Mutations in a minibinder against a fungal peptidyl-prolyl cis-trans isomerase

The target is a fungal peptidyl-prolyl cis-trans isomerase.

Target sequence: MPPKKTGKAKPQKQNEDSGDVAVKGGKLKAANSIKVRHILCEKHSKIMEALELLKSGQRFDKVAEQYSEDKAKAGGSLGWMTRGSMVGVFQDAAFLLVPSTPDKPIYTNPPVKSNFGYHIIMVEDRK

Starting binder sequence: QEFEENLSEEMIEKLKAVPRRYGLKAVMIFINYLKKMNMSDEESFNKAMKEYLKYLEAEEKKEKKKAKQQ

Computed backbone of the complex, before any changes:
Amino acid sequence: MPPKKTGKAKPQKQNEDSGDVAVKGGKLKAANSIKVRHILCEKHSKIMEALELLKSGQRFDKVAEQYSEDKAKAGGSLGWMTRGSMVGVFQDAAFLLVPSTPDKPIYTNPPVKSNFGYHIIMVEDRK
Amino acid sequence: QEFEENLSEEMIEKLKAVPRRYGLKAVMIFINYLKKMNMSDEESFNKAMKEYLKYLEAEEKKEKKKAKQQ
């Protein structure tokens, strides 16, 4: 009677995300659109202050209200953005992010530089 | 590196003025339109920019009118 040998050792899944890291993903489904928030600052020192607050655990939308030079009153919300509708560096970074919430955000670190300044980006949803 | 590298410094400066009033999303939409239409020469850019700013102004007025009627 040959024993059923499970030579498979399924160690453990590593599904943990940190709030300050863009996730390299084998877990993201294909999507054409993302629901995006960002914090935009022209000065590098200002975006780095915002980054420190996010790392300390403050809400993304509240940090955006205080620091963002775009859509601050909306907590940085850009709403739904379709692939191909964003500037390249912003788009490439944003589509790699696992969806998260403003109170436990997963965001770009370091900030992304575009012609418009420095961005910290999070994604709320994909479709 | 991107389509924006095909735009002159003057065109980039004109794009930077838009976010102050209409937000960065409006600028990103416009850049994507220019890319799809392959419009990086100054004449095409200026014509498209003028029409887009008219569109944005009209949409802003519609939203303000709706807000007052509620």
């Amino acid at each position: 009677m040959p024993p059923k040998k499970t030579g498979k050792a399924k160690p453990q899944k590593q599904n943990e995300d940190s709030g300050d890291v863009a996730v390299k993903g084998g877990k993201l489904k294909a999507a054409n659109s993302i629901k995006v928030r960002h914090i935009l600052c022209e000065k590098h020192s200002k975006i780095m202050e915002a980054l420190e607050l996010l790392k300390s655990g403050q809400r993304f939308d509240k940090v955006a209200e205080q620091y963002s030079e775009d859509k601050a009153k909306a907590g940085g919300s850009l709403g739904w953005m379709t692939r191909g509708s964003m500037v390249g560096v912003f788009q490439d970074a944003a589509f790699l992010l696992v969806p998260s919430t403003p109170d436990k955000p997963i965001y770009t670190n370091p900030p992304v530089k575009s012609n418009f300044g420095y961005h910290i980006i999070m994604v709320e949803d994909r479709k | 590196q991107e389509f924006e590298e095909n735009l002159s410094e003057e065109m980039i400066e004109k794009l930077k003025a838009v976010p102050r009033r209409y937000g960065l999303k409006a600028v990103m939409i416009f850049i994507n339109y220019l890319k799809k239409m392959n419009m990086s020469d100054e004449e095409s850019f200026n014509k498209a920019m003028k029409e887009y700013l008219k569109y944005l102004e009209a949409e802003e007025k519609k939203e303000k009118k709706k807000a007052k009627q509620q």

All structures here are generated by a model, and the effects on binding are predicted from them rather than measured.

The first mutant carries K16→V and K25→I, which in essence reduce predicted binding sharply. In the starting binder, K16 in helix 1 rests on target F116, while K25 in helix 2 lies against target L78 and M81 and hydrogen-bonds to the backbone of target L78 and W80. Isoleucine cannot make those bonds, which may contribute, but the mutant has no reliable placement from which to read new contacts. The starting binder remains the working design.

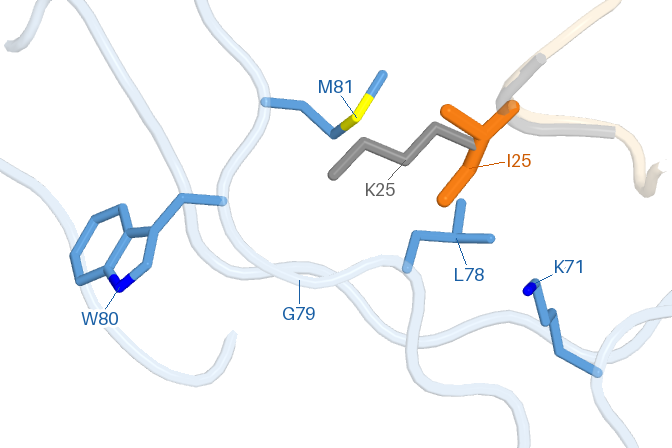
Binder K25→I near target L78, W80 and M81, with the old side chain in gray, the new one in orange and target residues in blue. These views use one predicted model apiece and draw its polar contacts as dashes; the discussion ignores those that don't recur across predictions.

Computed against the working design, K16→F with L24→R is strongly negative for binding. Binder L24, in helix 2, shares target F116 with binder K16 and makes a backbone hydrogen bond to target D70. No dependable complex emerges for the mutant. A charged arginine plausibly sits poorly where leucine meets an aromatic ring, although the two mutations cannot be separated.

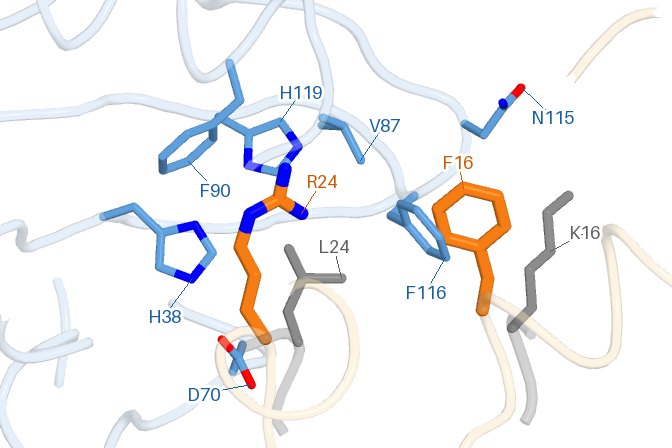
Binder L24→R and K16→F, overlaid on the working design's pose, with target H38, D70, F90 and F116.

Following K16→N and L24→G, the complex shows severely impaired predicted binding. Both original side chains touch target F116; asparagine shortens one and glycine removes the other. The mutant's position on the target is uncertain, so a loss of nonpolar cover for that ring is only an inference.

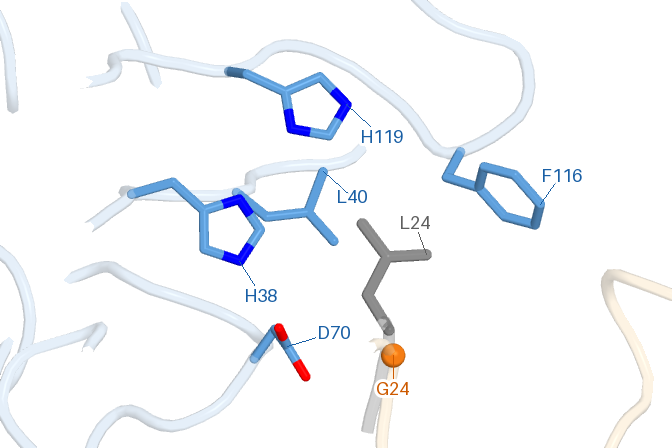
Binder L24→G, superimposed on the working design's pose, near target H38, D70 and F116.

What V27→F and N32→S do to modelled binding is weaken it greatly. Both sites are in binder helix 2, where V27 touches target F116, and N32 lies against target G84 and S85 with a hydrogen bond to the G84 backbone. The mutant cannot be placed with confidence. Phenylalanine may crowd a space that suits valine, and serine may be too short to keep the bond.

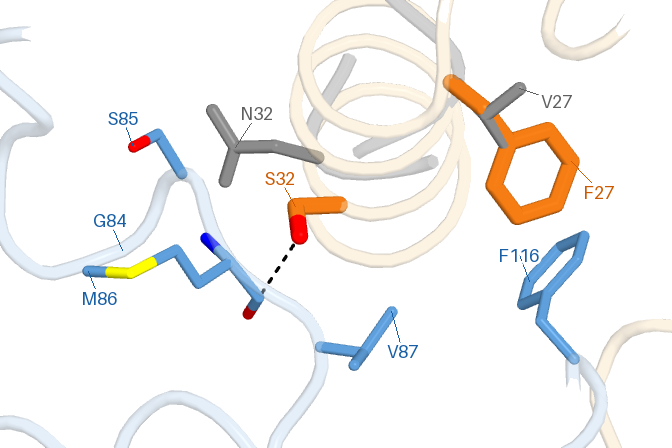
Binder N32→S and V27→F with target G84, S85 and F116.

The predicted effect of K16→G with L24→M on binding is detrimental. Binder G16 only grazes target F116. Binder M24 keeps that contact and the backbone bond to target D70, and also reaches target H38, V87 and H119. The wider reach brings no net gain, perhaps because glycine gives up the packing of lysine and tends to destabilize a helix.

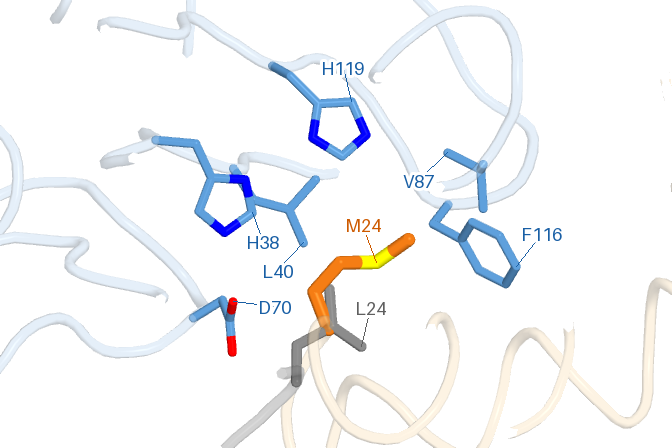
Binder L24→M among target H38, D70, V87, F116 and H119.

After Q1→M and L24→H, the binder is expected to hold the target far more loosely than the working design does. Binder Q1 has no persistent target contact, so suspicion falls on position 24, where a polar ring replaces the leucine next to target F116. Without a trustworthy bound structure, that reading stays tentative.

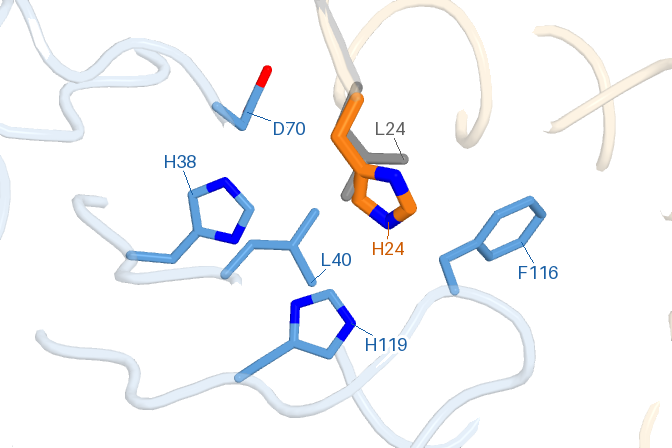
Binder L24→H with target H38, D70, F116 and H119.

In essence, L15→V with G23→E cuts predicted binding steeply. Binder L15 in helix 1 leans on target F116, and G23, in the loop before helix 2, just brushes target D70. The new contacts are unresolved. Valine may fall short of the ring, while glutamate would restrict the loop and bring a negative charge near the aspartate.

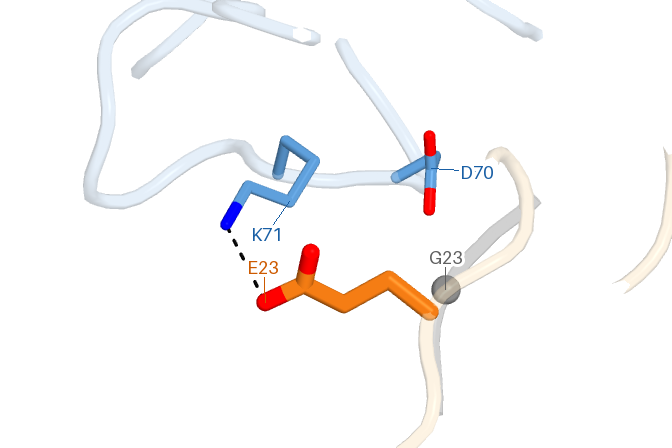
Binder G23→E beside target D70 and K71.

Compared with the working design, E2→M with K25→Q computes as negative for binding. In the binder's N-terminal loop, M2 keeps the contact that E2 makes with target G88 and adds target V89. Binder Q25 still touches target M81, but loses the packing against target L78 and the hydrogen bonds to the target backbone. These losses probably outweigh the added contact, suggesting that the length and amino group of lysine suit this site.

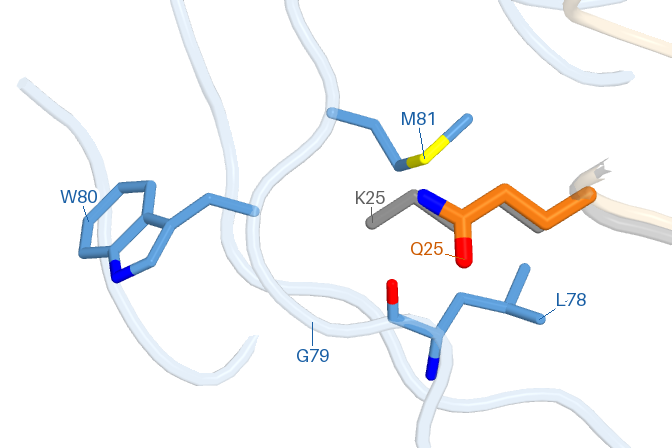
Binder K25→Q with target L78, G79, W80 and M81.

Following E2→H and L24→S, the modelled complex shows much poorer binding. The mutations replace the binder residues that meet target G88 and F116, respectively, and no convincing arrangement results. Serine is small and polar, so the result fits a need for nonpolar bulk at binder position 24, though H2 may share the blame. The working design is still the starting binder.

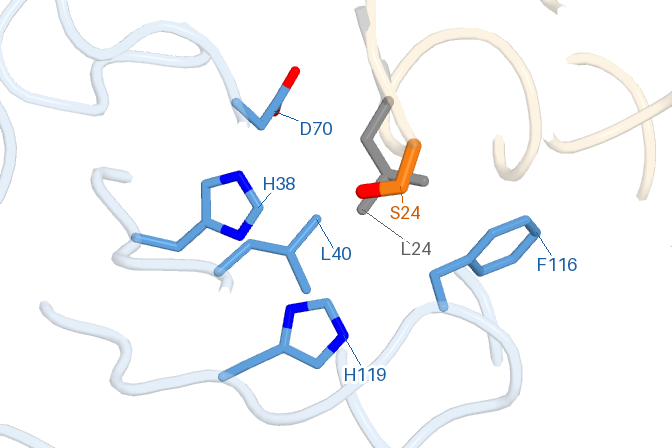
Binder L24→S, laid onto the working design's pose, near target H38, D70 and F116.

What L24→F and E57→K do to predicted binding is strengthen it greatly. Binder F24 retains the backbone bond to target D70 and the contact with target F116, and now also lies against target H38, D70, F90 and H119. Binder M28 gives up its contact with target F90. Position 57, in binder helix 3, has no lasting contact before or after the change. The likeliest explanation is that a flat, nonpolar ring fills this largely aromatic pocket better than leucine, but a contribution from the charge reversal is not excluded. Both mutations are carried into the working design.

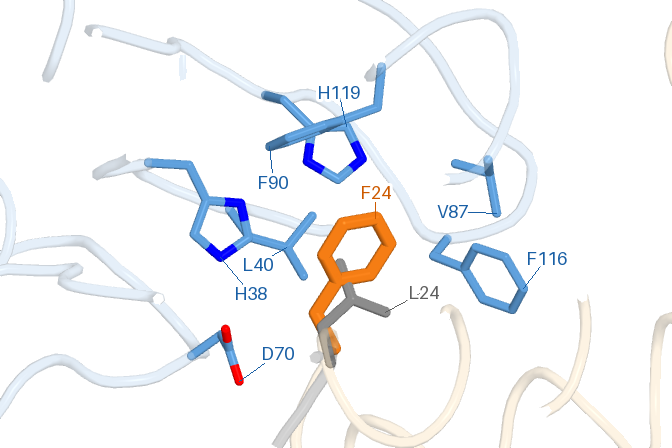
Binder L24→F among target H38, D70, F90, F116 and H119.

The computed effect of M28→F with M37→R, both in helix 2, is strongly detrimental to binding. Binder F28 keeps the methionine's contacts with target M86 and V87 and adds target M81, S85 and F90, while position 37 makes no steady contact in either form. Elsewhere, binder E4 loses a hydrogen bond to target N115, and binder I31 and N32 lose touch with target V87 and S85, respectively. The rigid ring may gain its contacts by displacing the rest of the interface.

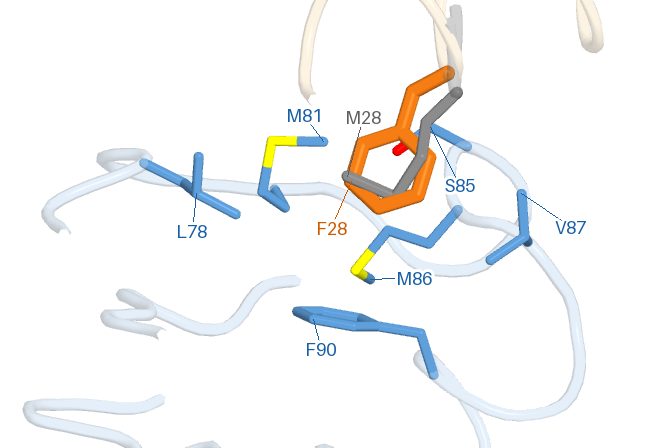
Binder M28→F with target M81, S85, M86, V87 and F90.

After E2→I and I31→W, the binder's predicted hold on the target is much looser than that of the working design. Binder E2 hydrogen-bonds to the backbone of target V89 in the working design, whereas I2 finds no stable partner. In helix 2, binder W31 touches target V87 and F116 just as isoleucine does. Binder M28 gains target M81 and F90, but the bond from binder E4 to target N115 again disappears. A loosened N-terminal loop and excess bulk at position 31 are both possible causes.

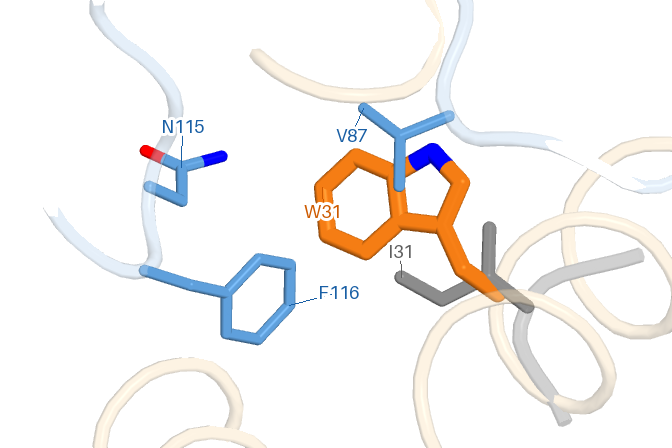
Binder I31→W with target V87, N115 and F116.

What F24→R and V27→F do, essentially, is reduce expected binding by a wide margin. Arginine replaces the binder's ring in the aromatic pocket, and phenylalanine enlarges a side chain already touching target F116. The bound geometry is unreliable. Each new residue has appeared in an earlier mutant that also fares very poorly, but neither is examined alone.

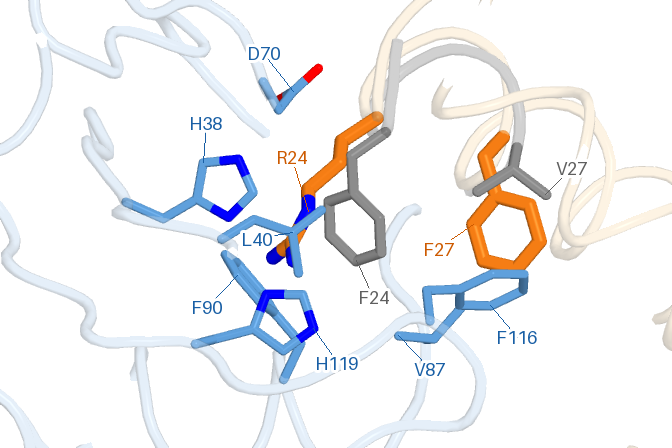
Binder F24→R and V27→F, overlaid on the working design's pose, with target H38, D70, F90, F116 and H119.

Computed against the working design, F24→M with N32→L is unfavorable for binding. Binder M24 keeps target H38, D70 and F116 and adds target L40, but no longer reaches target F90 or H119. Binder L32 touches target S85, as the asparagine does. Binder K25 and M28 gain contacts around target L78 to M81, while binder E4 loses its bond to target N115 and binder I31 leaves target V87. A flexible chain appears to fill the pocket less well than a ring, although L32 may also matter. The working design keeps F24 and N32.

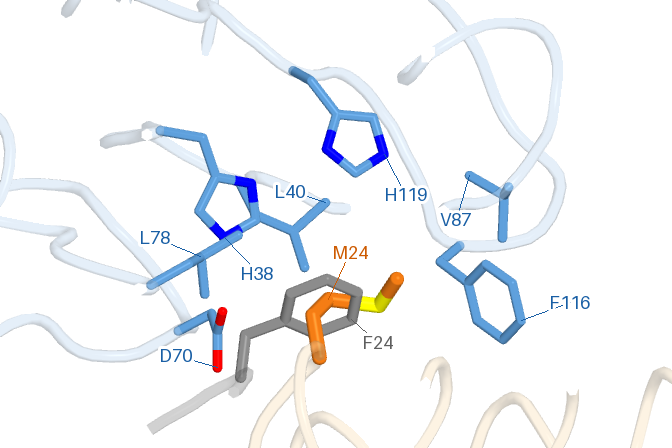
Binder F24→M among target H38, L40, D70, F116 and H119.

Following E2→Y and P19→L, the complex shows improved predicted binding. Binder Y2 trades the glutamate's bond to the target V89 backbone for packing along target G88, V89 and D92 and a hydrogen bond to D92. Tyrosine offers a broad ring and a hydroxyl that can donate to an aspartate, which glutamate would tend to repel. In helix 1, binder L19 keeps the proline's contact with target F116 and extends to target L40. Binder E4 exchanges its side-chain bond to target N115 for one to the target G88 backbone, and binder I31 loses target V87. Either mutation could account for the gain, and both join the working design.

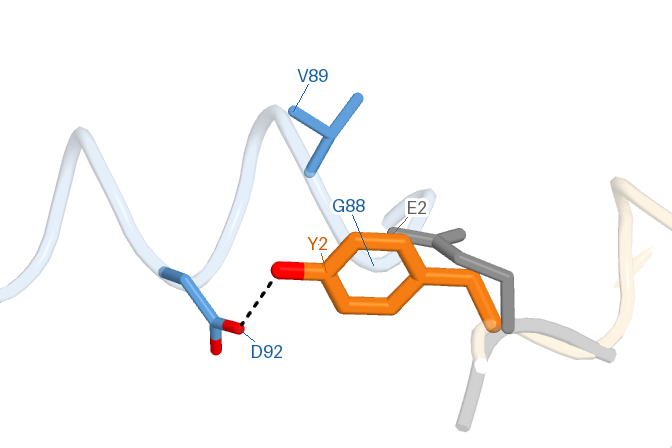
Binder E2→Y beside target G88, V89 and D92.

What E4→D and I12→H do to computed binding is weaken it severely. Binder E4 lies against target V87, bonds to the target G88 backbone and uses its own backbone to bond to target N115, whereas the shorter D4 merely skims N115. In helix 1, binder H12 keeps the isoleucine's contact with target F116 and replaces packing against target N115 with a bond to its backbone. Binder Y2 also loses target G88 and V89 and its bond to target D92, which suggests that the reach of E4 helps hold the loop in place.

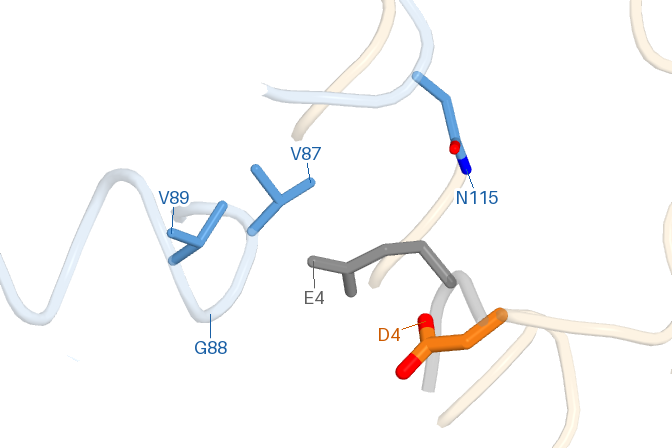
Binder E4→D with target V87, G88, V89 and N115.

The predicted effect of Y2→I with L19→M on binding is detrimental. Binder I2 touches only target V89, giving up target G88 and D92 and the hydrogen bond. Binder M19 meets target L40 and F116 as leucine does, so loss of the tyrosine is the more likely cause. Neither mutation is kept.

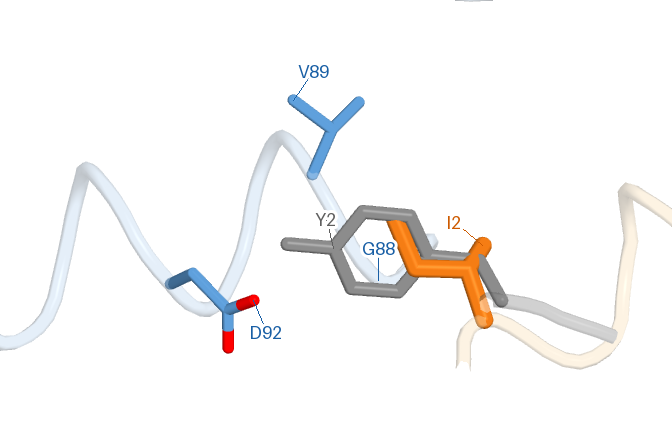
Binder Y2→I beside target G88, V89 and D92.

The best design overall carries E2→Y, P19→L, L24→F and E57→K. It is predicted to bind far better than the starting binder, and its interface is modelled with confidence.

Final binder sequence: QYFEENLSEEMIEKLKAVLRRYGFKAVMIFINYLKKMNMSDEESFNKAMKEYLKYLKAEEKKEKKKAKQQ

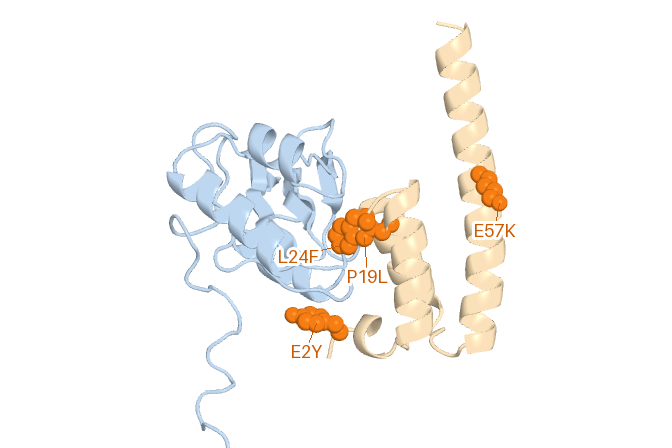
The whole final complex, with the target in pale blue, the binder in pale orange and the side chains that differ from the start as orange spheres.

The predictions favor a binder that places a nonpolar aromatic ring at position 24, in the pocket formed by target H38, V87, F90, F116 and H119, with a backbone bond to target D70. They also favor surrounding target F116 with aliphatic side chains, here binder I12, L15, L19, V27 and I31, together with binder K16, which also forms a salt bridge with target E42. Toward target L78 and M81, the preferred binder residues are a lysine at 25 that reaches the target backbone and a flexible methionine at 28. In the binder's N-terminal loop, they are a tyrosine at 2 that bonds to target D92 and a glutamate at 4 that reaches target G88.

Because the mutations come in pairs, the preference at any single position is an inference. With that limit, the predictions argue against small, polar or charged residues at binder position 24, bulky aromatics at 27, 28 and 31, shorter side chains at 4, 15, 16 and 25, and an acidic residue at 23, next to target D70.